Biochemist: The target is a DUF1795 domain-containing protein from Stigmatella.

Target sequence: MHIECSLLARGYRADFRFTLVEANRLVDLEVGIGLADGSQRLATSTAGYIPVKDIVRFARYFEDHLSSLERNPDAQSEVFVPLELNFQLQAMEGEARAGGEGEFTLRVMVNVTGTGSPSGSVYVGCEGVIDAAHVRDFTTRLHELASQFAADGRR

Starting minibinder: MSLRDLPFKIVVEKDGKLLTALAPDGDILAVEAEDGRFYVLKDGELREISEEEAERIIEEYERRLRQ

The two are predicted to dock like this:
Amino acid sequence: MHIECSLLARGYRADFRFTLVEANRLVDLEVGIGLADGSQRLATSTAGYIPVKDIVRFARYFEDHLSSLERNPDAQSEVFVPLELNFQLQAMEGEARAGGEGEFTLRVMVNVTGTGSPSGSVYVGCEGVIDAAHVRDFTTRLHELASQFAADGRR
Amino acid sequence: MSLRDLPFKIVVEKDGKLLTALAPDGDILAVEAEDGRFYVLKDGELREISEEEAERIIEEYERRLRQ
């Protein structure tokens, strides 16, 4: 079973494809970055054996950033780096309102080193504006995926 | 359409340092680091190149996009 969800920014997209690997706890993740219309892929990276709880941690990263932006348009979150090091991203300055409106700068990068150390390797990606409402929908989708994978893994 | 007309930046990071991509062409990118050096990304490796070589890559890419 695999599920895909995407961050669609202004002009670029990041696609996250999760595949259930171990019935109770683990997924594979493929991250692809390219043009928003899908006509060109810039880079892709894959990591295996990612804990389902990391999907929740990813969703909470964005929720926390949106909350910070409501208080401070110059908010800049720390870089989000999963332990598997196949991608990283950073949410930065912008505007978010409690009603879901707003936008902020998002950088998403994937690890493109085929054999090098991911922590010391090369990342390639895009940086640009993304709608806050879209990111909130994305976080809702991540929570749903995490619940689905956790439930399926218990069976 | 040129890279300068995109509504987003293409970015590269090497060992925690953010570099700006200048000319994405297949698997090869010319990037300018904060130290003023230029690099080409190929097969997951950054190789330092001369400013002269970087200028050729940028000019070729821009020429292709402009017609």
């Amino acid at each position: 079973m695999h599920i895909e969800c995407s961050l669609l920014a202004r002009g670029y997209r990041a696609d996250f494809r999760f595949t259930l690997v171990e019935a109770n706890r683990l997924v594979d993740l493929e991250v692809g970055i390219g043009l928003a219309d899908g006509s060109q892929r810039l880079a892709t990276s894959t990591a295996g054996y990612i804990p389902v709880k990391d999907i929740v941690r990813f969703a909470r990263y964005f929720e926390d950033h949106l909350s910070s932006l409501e208080r401070n348009p110059d908010a800049q979150s720390e870089v989000f780096v999963p332990l598997e090091l196949n991608f990283q991203l950073q949410a930065m300055e912008g505007e978010a309102r409690a009603g879901g409106e707003g936008e902020f700068t998002l950088r998403v990068m994937v690890n493109v080193t085929g054999t090098g150390s991911p922590s010391g390797s090369v990342y390639v990606g895009c940086e640009g504006v993304i709608d806050a409402a879209h990111v909130r929908d994305f976080t809702t989708r991540l929570h749903e995926l995490a619940s689905q994978f956790a439930a399926d893994g218990r069976r | 359409m040129s890279l300068r007309d995109l509504p987003f930046k293409i970015v590269v990071e090497k060992d925690g340092k953010l570099l700006t991509a200048l000319a994405p062409d297949g698997d090869i990118l010319a990037v300018e680091a904060e130290d003023g050096r230029f690099y080409v990304l190929k097969d997951g490796e950054l190789r330092e190149i001369s400013e002269e070589e970087a200028e050729r890559i940028i000019e070729e890419y821009e020429r292709r996009l402009r017609q």

Structural biologist: Every structure and binding effect here is inferred by computation, not observed.

Biochemist: Tell me whether the first replacement, E to P at position 13 of the binder, affects binding.

Structural biologist: It seems to: predicted binding weakens sharply, so the starting design remains the running best. E13, in the binder's first strand, hydrogen-bonds to target Q88, rests against M109 and pairs its backbone with Y123. With proline, no reliable complex emerges. Proline lacks a backbone amide hydrogen, so it probably disrupts that strand pairing.

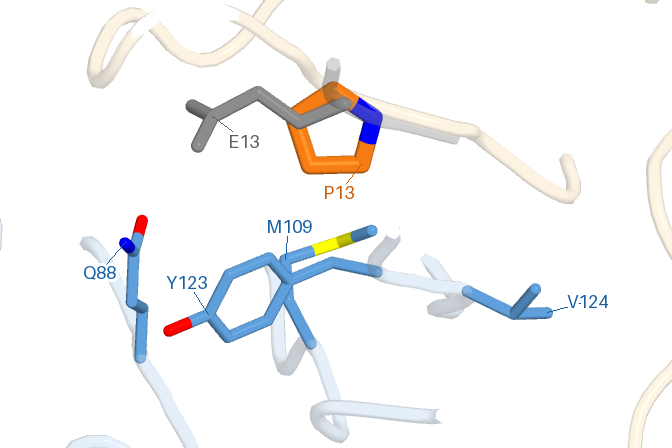
E to P at position 13 near target Q88, M109, Y123 and V124, with the old side chain gray, the new one orange and target residues blue. The close-ups each come from a single predicted structure, whose polar contacts are dashed; the text counts only contacts that most of the models share.

Biochemist: Is binding preserved with V to R at position 11 and K to S at position 14?

Structural biologist: Preserved and greatly improved, by prediction, so this becomes the running best. V11 lies against target R107, M109, G125 and C126. Arginine keeps the M109 contact and the backbone bond to G125, and adds a salt bridge to E127, despite the like charge of R107 nearby. Where K14 only grazed the target, S14 hydrogen-bonds to the S121 backbone and touches V122. Binder E13 loses its Q88 and M109 contacts. Either replacement could drive the gain.

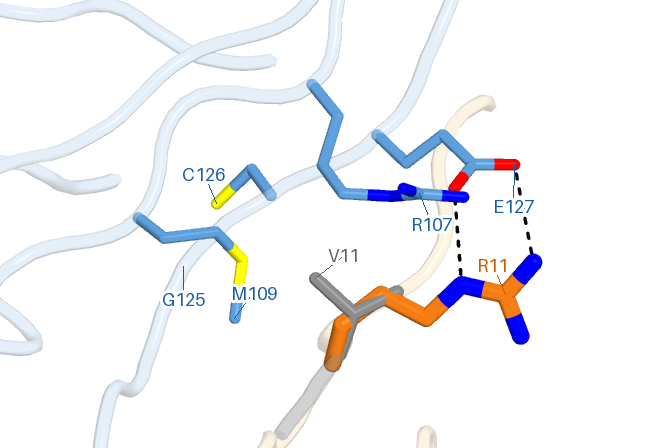
V to R at position 11, with target R107, M109, G125, C126 and E127.

Biochemist: With E to L at position 13 and R to N at position 37, does the variant bind more tightly than the running best?

Structural biologist: No, about as tightly in the prediction, and neither is kept. Leucine makes the same backbone bond to target Y123 as glutamate. Position 37, in the fourth strand, has no lasting target contact with either residue.

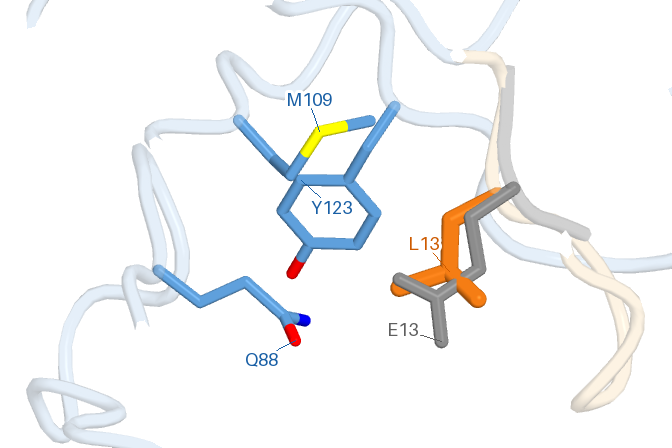
E to L at position 13, with target Q88, M109 and Y123.

Biochemist: Does L to F at position 41 cost us anything?

Structural biologist: Yes, a great deal of predicted binding, so leucine stays. In the fourth strand, L41 touches target V122, and phenylalanine reaches V124 too. But binder S14 loses its bond to S121, and P7 and E45 lose contacts. The larger ring may push the binder out of position.

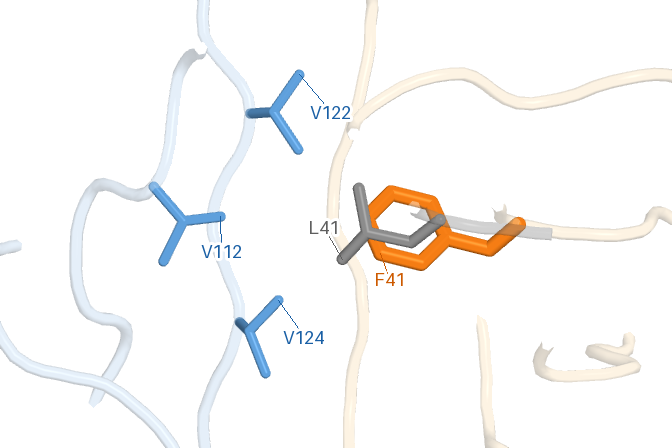
L to F at position 41, with target V112, V122 and V124.

Biochemist: Choose one label for K to R at position 9: beneficial, detrimental or neutral.

Structural biologist: Detrimental, as computed, and lysine stays. Both residues pair this part of the first strand with the backbone of target E127, and both are positive. The contacts don't explain the drop.

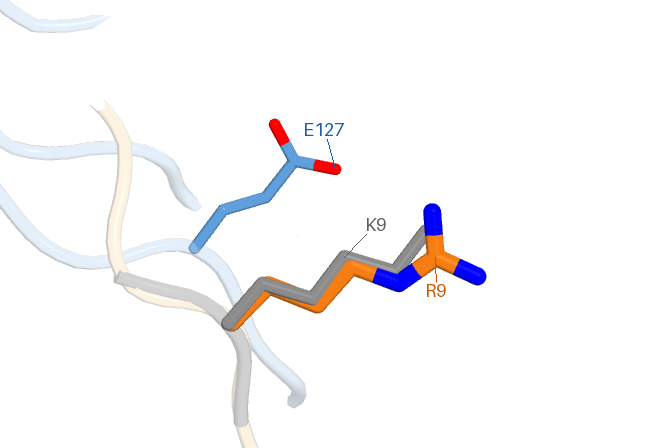
K to R at position 9, with target E127.

Biochemist: Give a verdict on F to I at position 8 with D to E at position 15: tighter, looser or the same?

Structural biologist: Much looser, the prediction says, so both are dropped. From its loop, F8 contacts target G11, Y12, L35 and C126, while isoleucine reaches only G11 and Y12. In another loop, E15 settles against S119, which D15 merely brushed. I suspect the loss of the ring's hydrophobic reach, though the pair can't be separated.

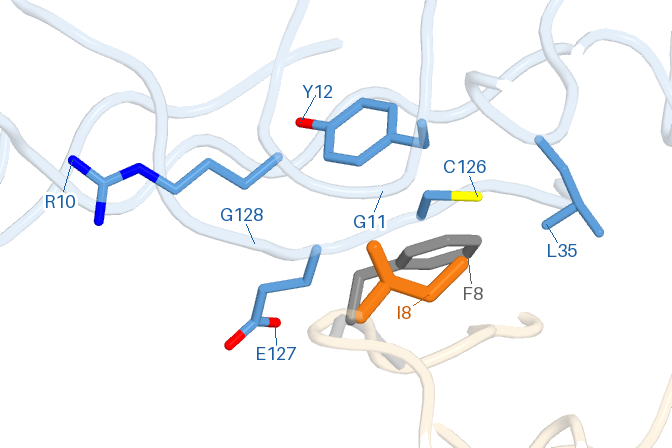
F to I at position 8, with target residues including G11, Y12, L35 and C126.

Biochemist: Does D to L at position 25 affect how the binder binds?

Structural biologist: It seems to: predicted binding improves, and L25 joins the running best. Neither residue at this second-strand position makes steady contact with the target, so the contacts offer no explanation. An effect on the binder's own fold is possible.

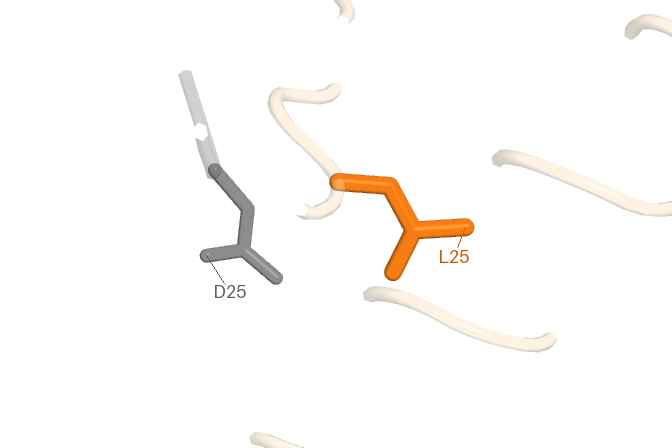
D to L at position 25, with no target residue close enough to be drawn.

Biochemist: Is binding preserved with R to F at position 11 and L to I at position 41?

Structural biologist: No, it's predicted to fall steeply, and we keep neither. F11 lies against target R107, M109, G125 and C126 but cannot form the salt bridge to E127. I41 sits more firmly on V122 than leucine did. Binder P24, L29 and L46 gain contacts, while S14 loses its hold on S121 and V122. Added packing evidently doesn't guarantee a better design.

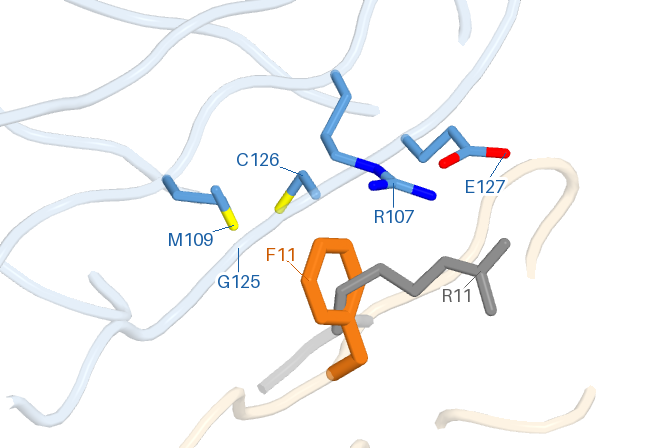
R to F at position 11, with target R107, M109, G125, C126 and E127.

Biochemist: With L25 now in place, does K to R at position 9 bind more tightly than the running best?

Structural biologist: No, the predicted binding is about equal, so lysine stays. The backbone bond to target E127 is again unchanged. The earlier penalty doesn't recur, but arginine offers no advantage in either background.

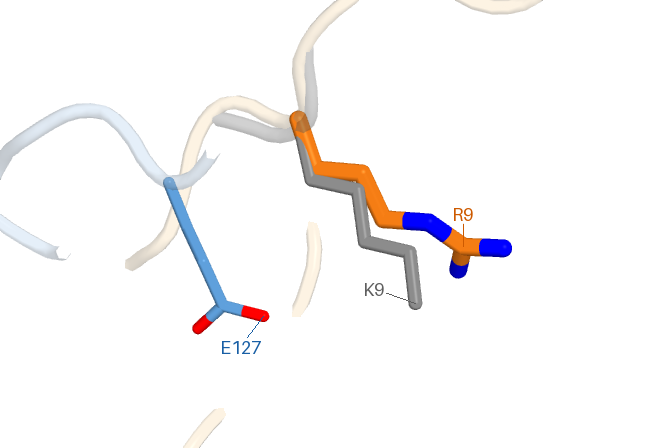
K to R at position 9, with target E127.

Biochemist: Do R to L at position 11 and E to K at position 13 cost us anything?

Structural biologist: No clear cost; predicted binding holds, though the running best is unchanged. L11 gives up the salt bridge but lies against target R107, M109 and E127, still pairing with G125. K13 keeps the Y123 backbone bond and adds a hydrogen bond to Q88. So the salt bridge is dispensable in this combination, perhaps because packing or the new bond compensates.

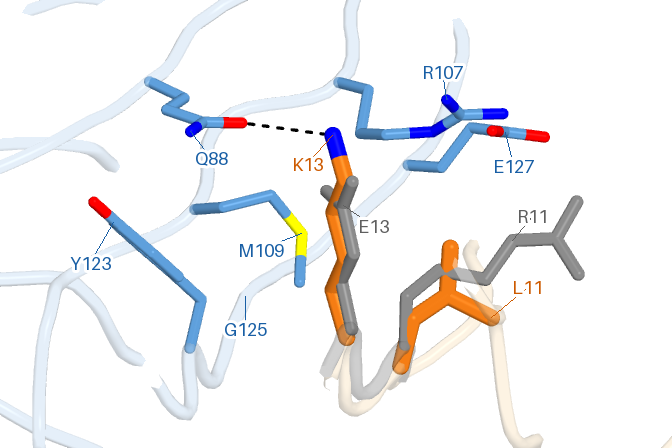
R to L at position 11 and E to K at position 13, with target residues including Q88, R107, M109 and E127.

Biochemist: Which label fits E to D at position 13: beneficial, detrimental or neutral?

Structural biologist: Detrimental in the prediction, so it is set aside. The bond to target Y123 survives, but binder S14 loses S121 and V122, and D15 bonds to S121 instead. Aspartate suits strands poorly, which may shift the end of this one.

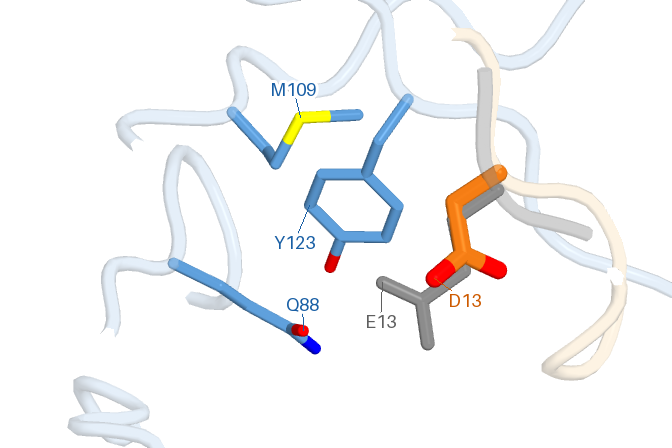
E to D at position 13, with target Q88, M109 and Y123.

Biochemist: What is the verdict on V to Y at position 12 with E to K at position 45?

Structural biologist: About the same predicted binding, and neither is carried forward. Binder Y12 rests on target V124, which valine only skimmed. In the fifth strand, E45 brushed G116 and S117, whereas K45 finds no steady partner. S14 again loses S121 and V122, so gains and losses may cancel.

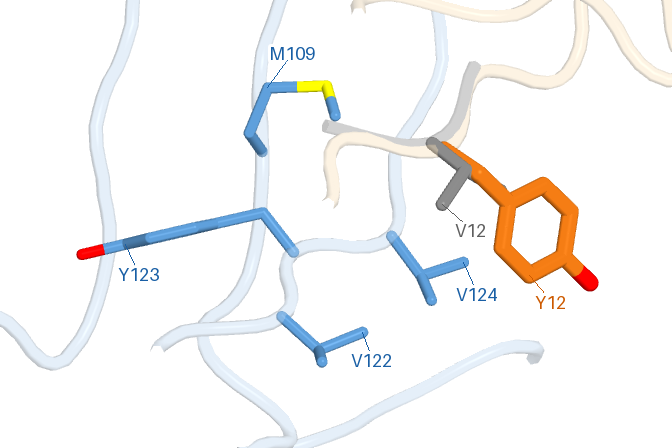
V to Y at position 12, with target M109, V122, Y123 and V124.

Biochemist: Tell me whether R to Q at position 11 affects binding.

Structural biologist: It seems to: modelled binding weakens greatly, and arginine stays. Glutamine hydrogen-bonds to target R107 and E127 and retains M109 and G125, but the salt bridge goes, along with binder S14's contacts to S121 and V122. Since leucine was tolerated alongside K13, charge may not be the whole story. Glutamine perhaps supplies neither the ion pair nor enough hydrophobic surface.

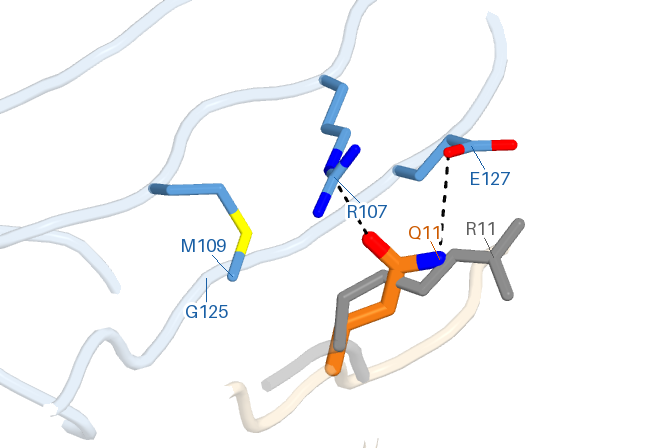
R to Q at position 11, with target R107, M109, G125 and E127.

Biochemist: Is binding preserved with R to Y at position 11 and V to W at position 12?

Structural biologist: No, it's predicted to be far weaker, and both are discarded. R11 bridged to target E127 and V12 lightly touched the neighboring strand, but this variant has no dependable placement to inspect. Adjacent bulky rings may obstruct strand pairing, though I can't blame either one alone.

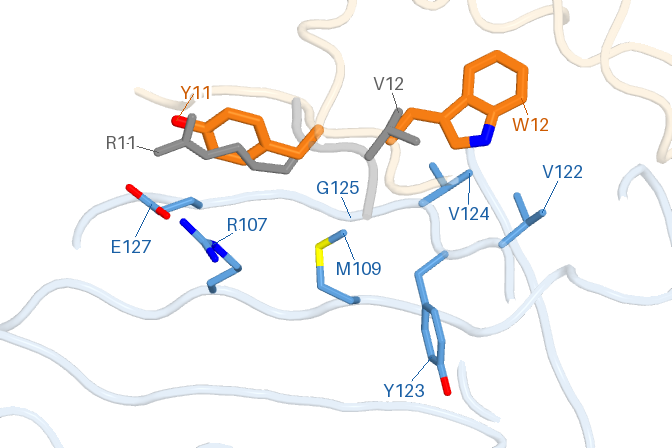
R to Y at position 11 and V to W at position 12, with target residues including R107, M109, V124 and E127.

Biochemist: Does E to L at position 13 with E to K at position 45 bind more tightly than the running best?

Structural biologist: Yes, more tightly by prediction, and both enter the running best. L13 keeps the backbone bond to target Y123. K45 lies along the target loop at G114, S117 and P118, which glutamate scarcely reached, and binder S14 gains hydrogen bonds to S119. Each replacement appeared earlier in a neutral pair, so the benefit may depend on their combination or background.

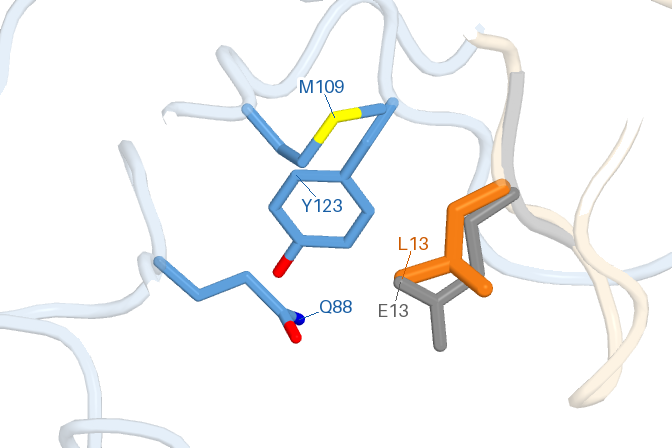
E to L at position 13, with target Q88, M109 and Y123.

Biochemist: Does I to V at position 10 cost us anything?

Structural biologist: Yes, predicted binding drops, so isoleucine stays. From the first strand, I10 presses against target L42, which the shorter valine hardly reaches. Binder S14 also loses its bonds to S119 and S121, although L13 gains contact with Y123. That extra carbon probably helps seat the strand.

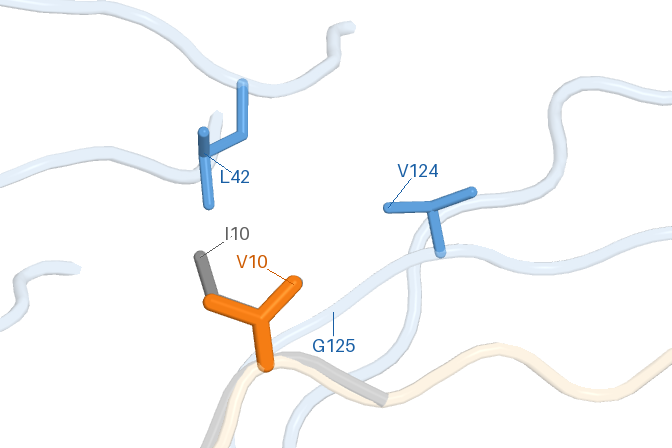
I to V at position 10, with target L42, V124 and G125.

Biochemist: Choose a label for R to T at position 11 with L to P at position 13.

Structural biologist: Strongly detrimental, as computed, and neither is kept. R11 and L13 paired with target G125 and Y123; now no credible bound arrangement appears. Proline at 13 had that effect alone, so this says little about threonine.

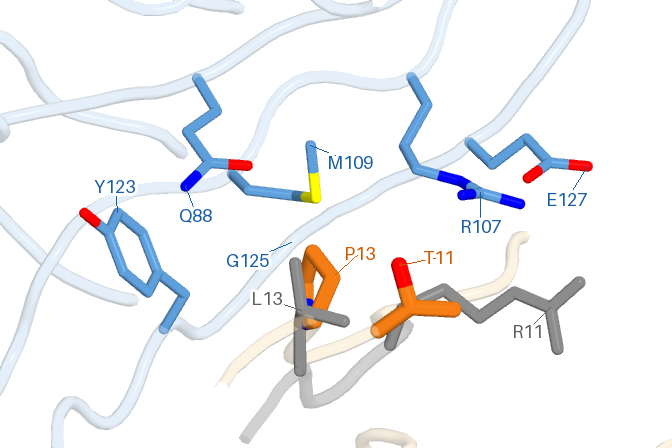
R to T at position 11 and L to P at position 13, with target residues including Y123, G125 and E127.

Biochemist: And L to V at position 18: tighter, looser or the same?

Structural biologist: Essentially the same predicted binding, so leucine stays. Both residues reach target R107 from the second strand, and binder L13 picks up M109 in the variant. The smaller side chain seems sufficient here.

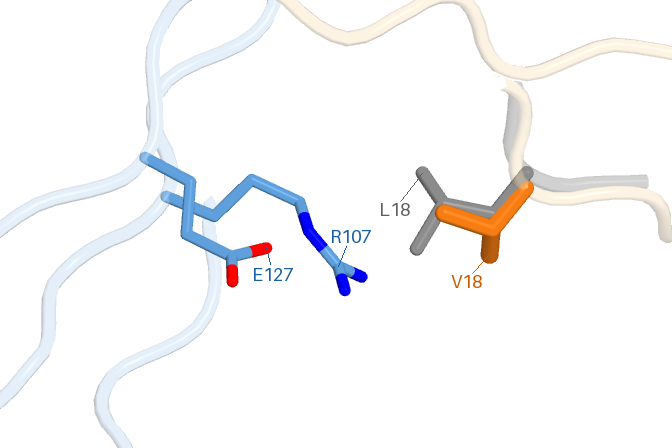
L to V at position 18, with target R107 and E127.

Biochemist: Which design is best overall?

Structural biologist: The one carrying R11, L13, S14, L25 and K45. It has a confidently modelled interface and is predicted to bind far better than the start.

Final sequence: MSLRDLPFKIRVLSDGKLLTALAPLGDILAVEAEDGRFYVLKDGKLREISEEEAERIIEEYERRLRQ

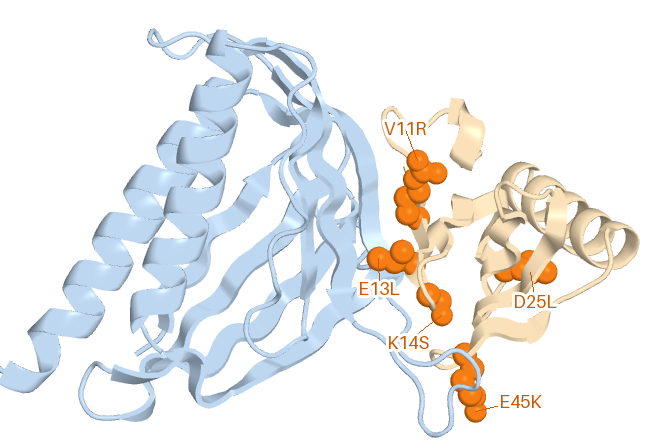
The whole final complex, with the target pale blue, the binder pale orange and the side chains that differ from the start as orange spheres.

Biochemist: What does this target want from a binder?

Structural biologist: The predictions favor a strand whose backbone at positions 9, 11 and 13 pairs with target E127, G125 and Y123. They favor hydrophobic reach beside it, with F8 against target Y12, L35 and C126, and I10 against L42. Arginine suits position 11, bridging to E127, though leucine serves when paired with K13. At the target's loop, they favor a small polar S14 bonding to S119 and S121, and K45, in company with L13, lying along G114, S117 and P118. Position 18 accepts leucine or valine against R107, and L25 helps for reasons unknown.

The predictions disfavor proline or aspartate at 13, glutamine at 11, valine at 10 and phenylalanine at 41. Aromatics at 11 and isoleucine at 8 are also suspect, though they appear only alongside other replacements.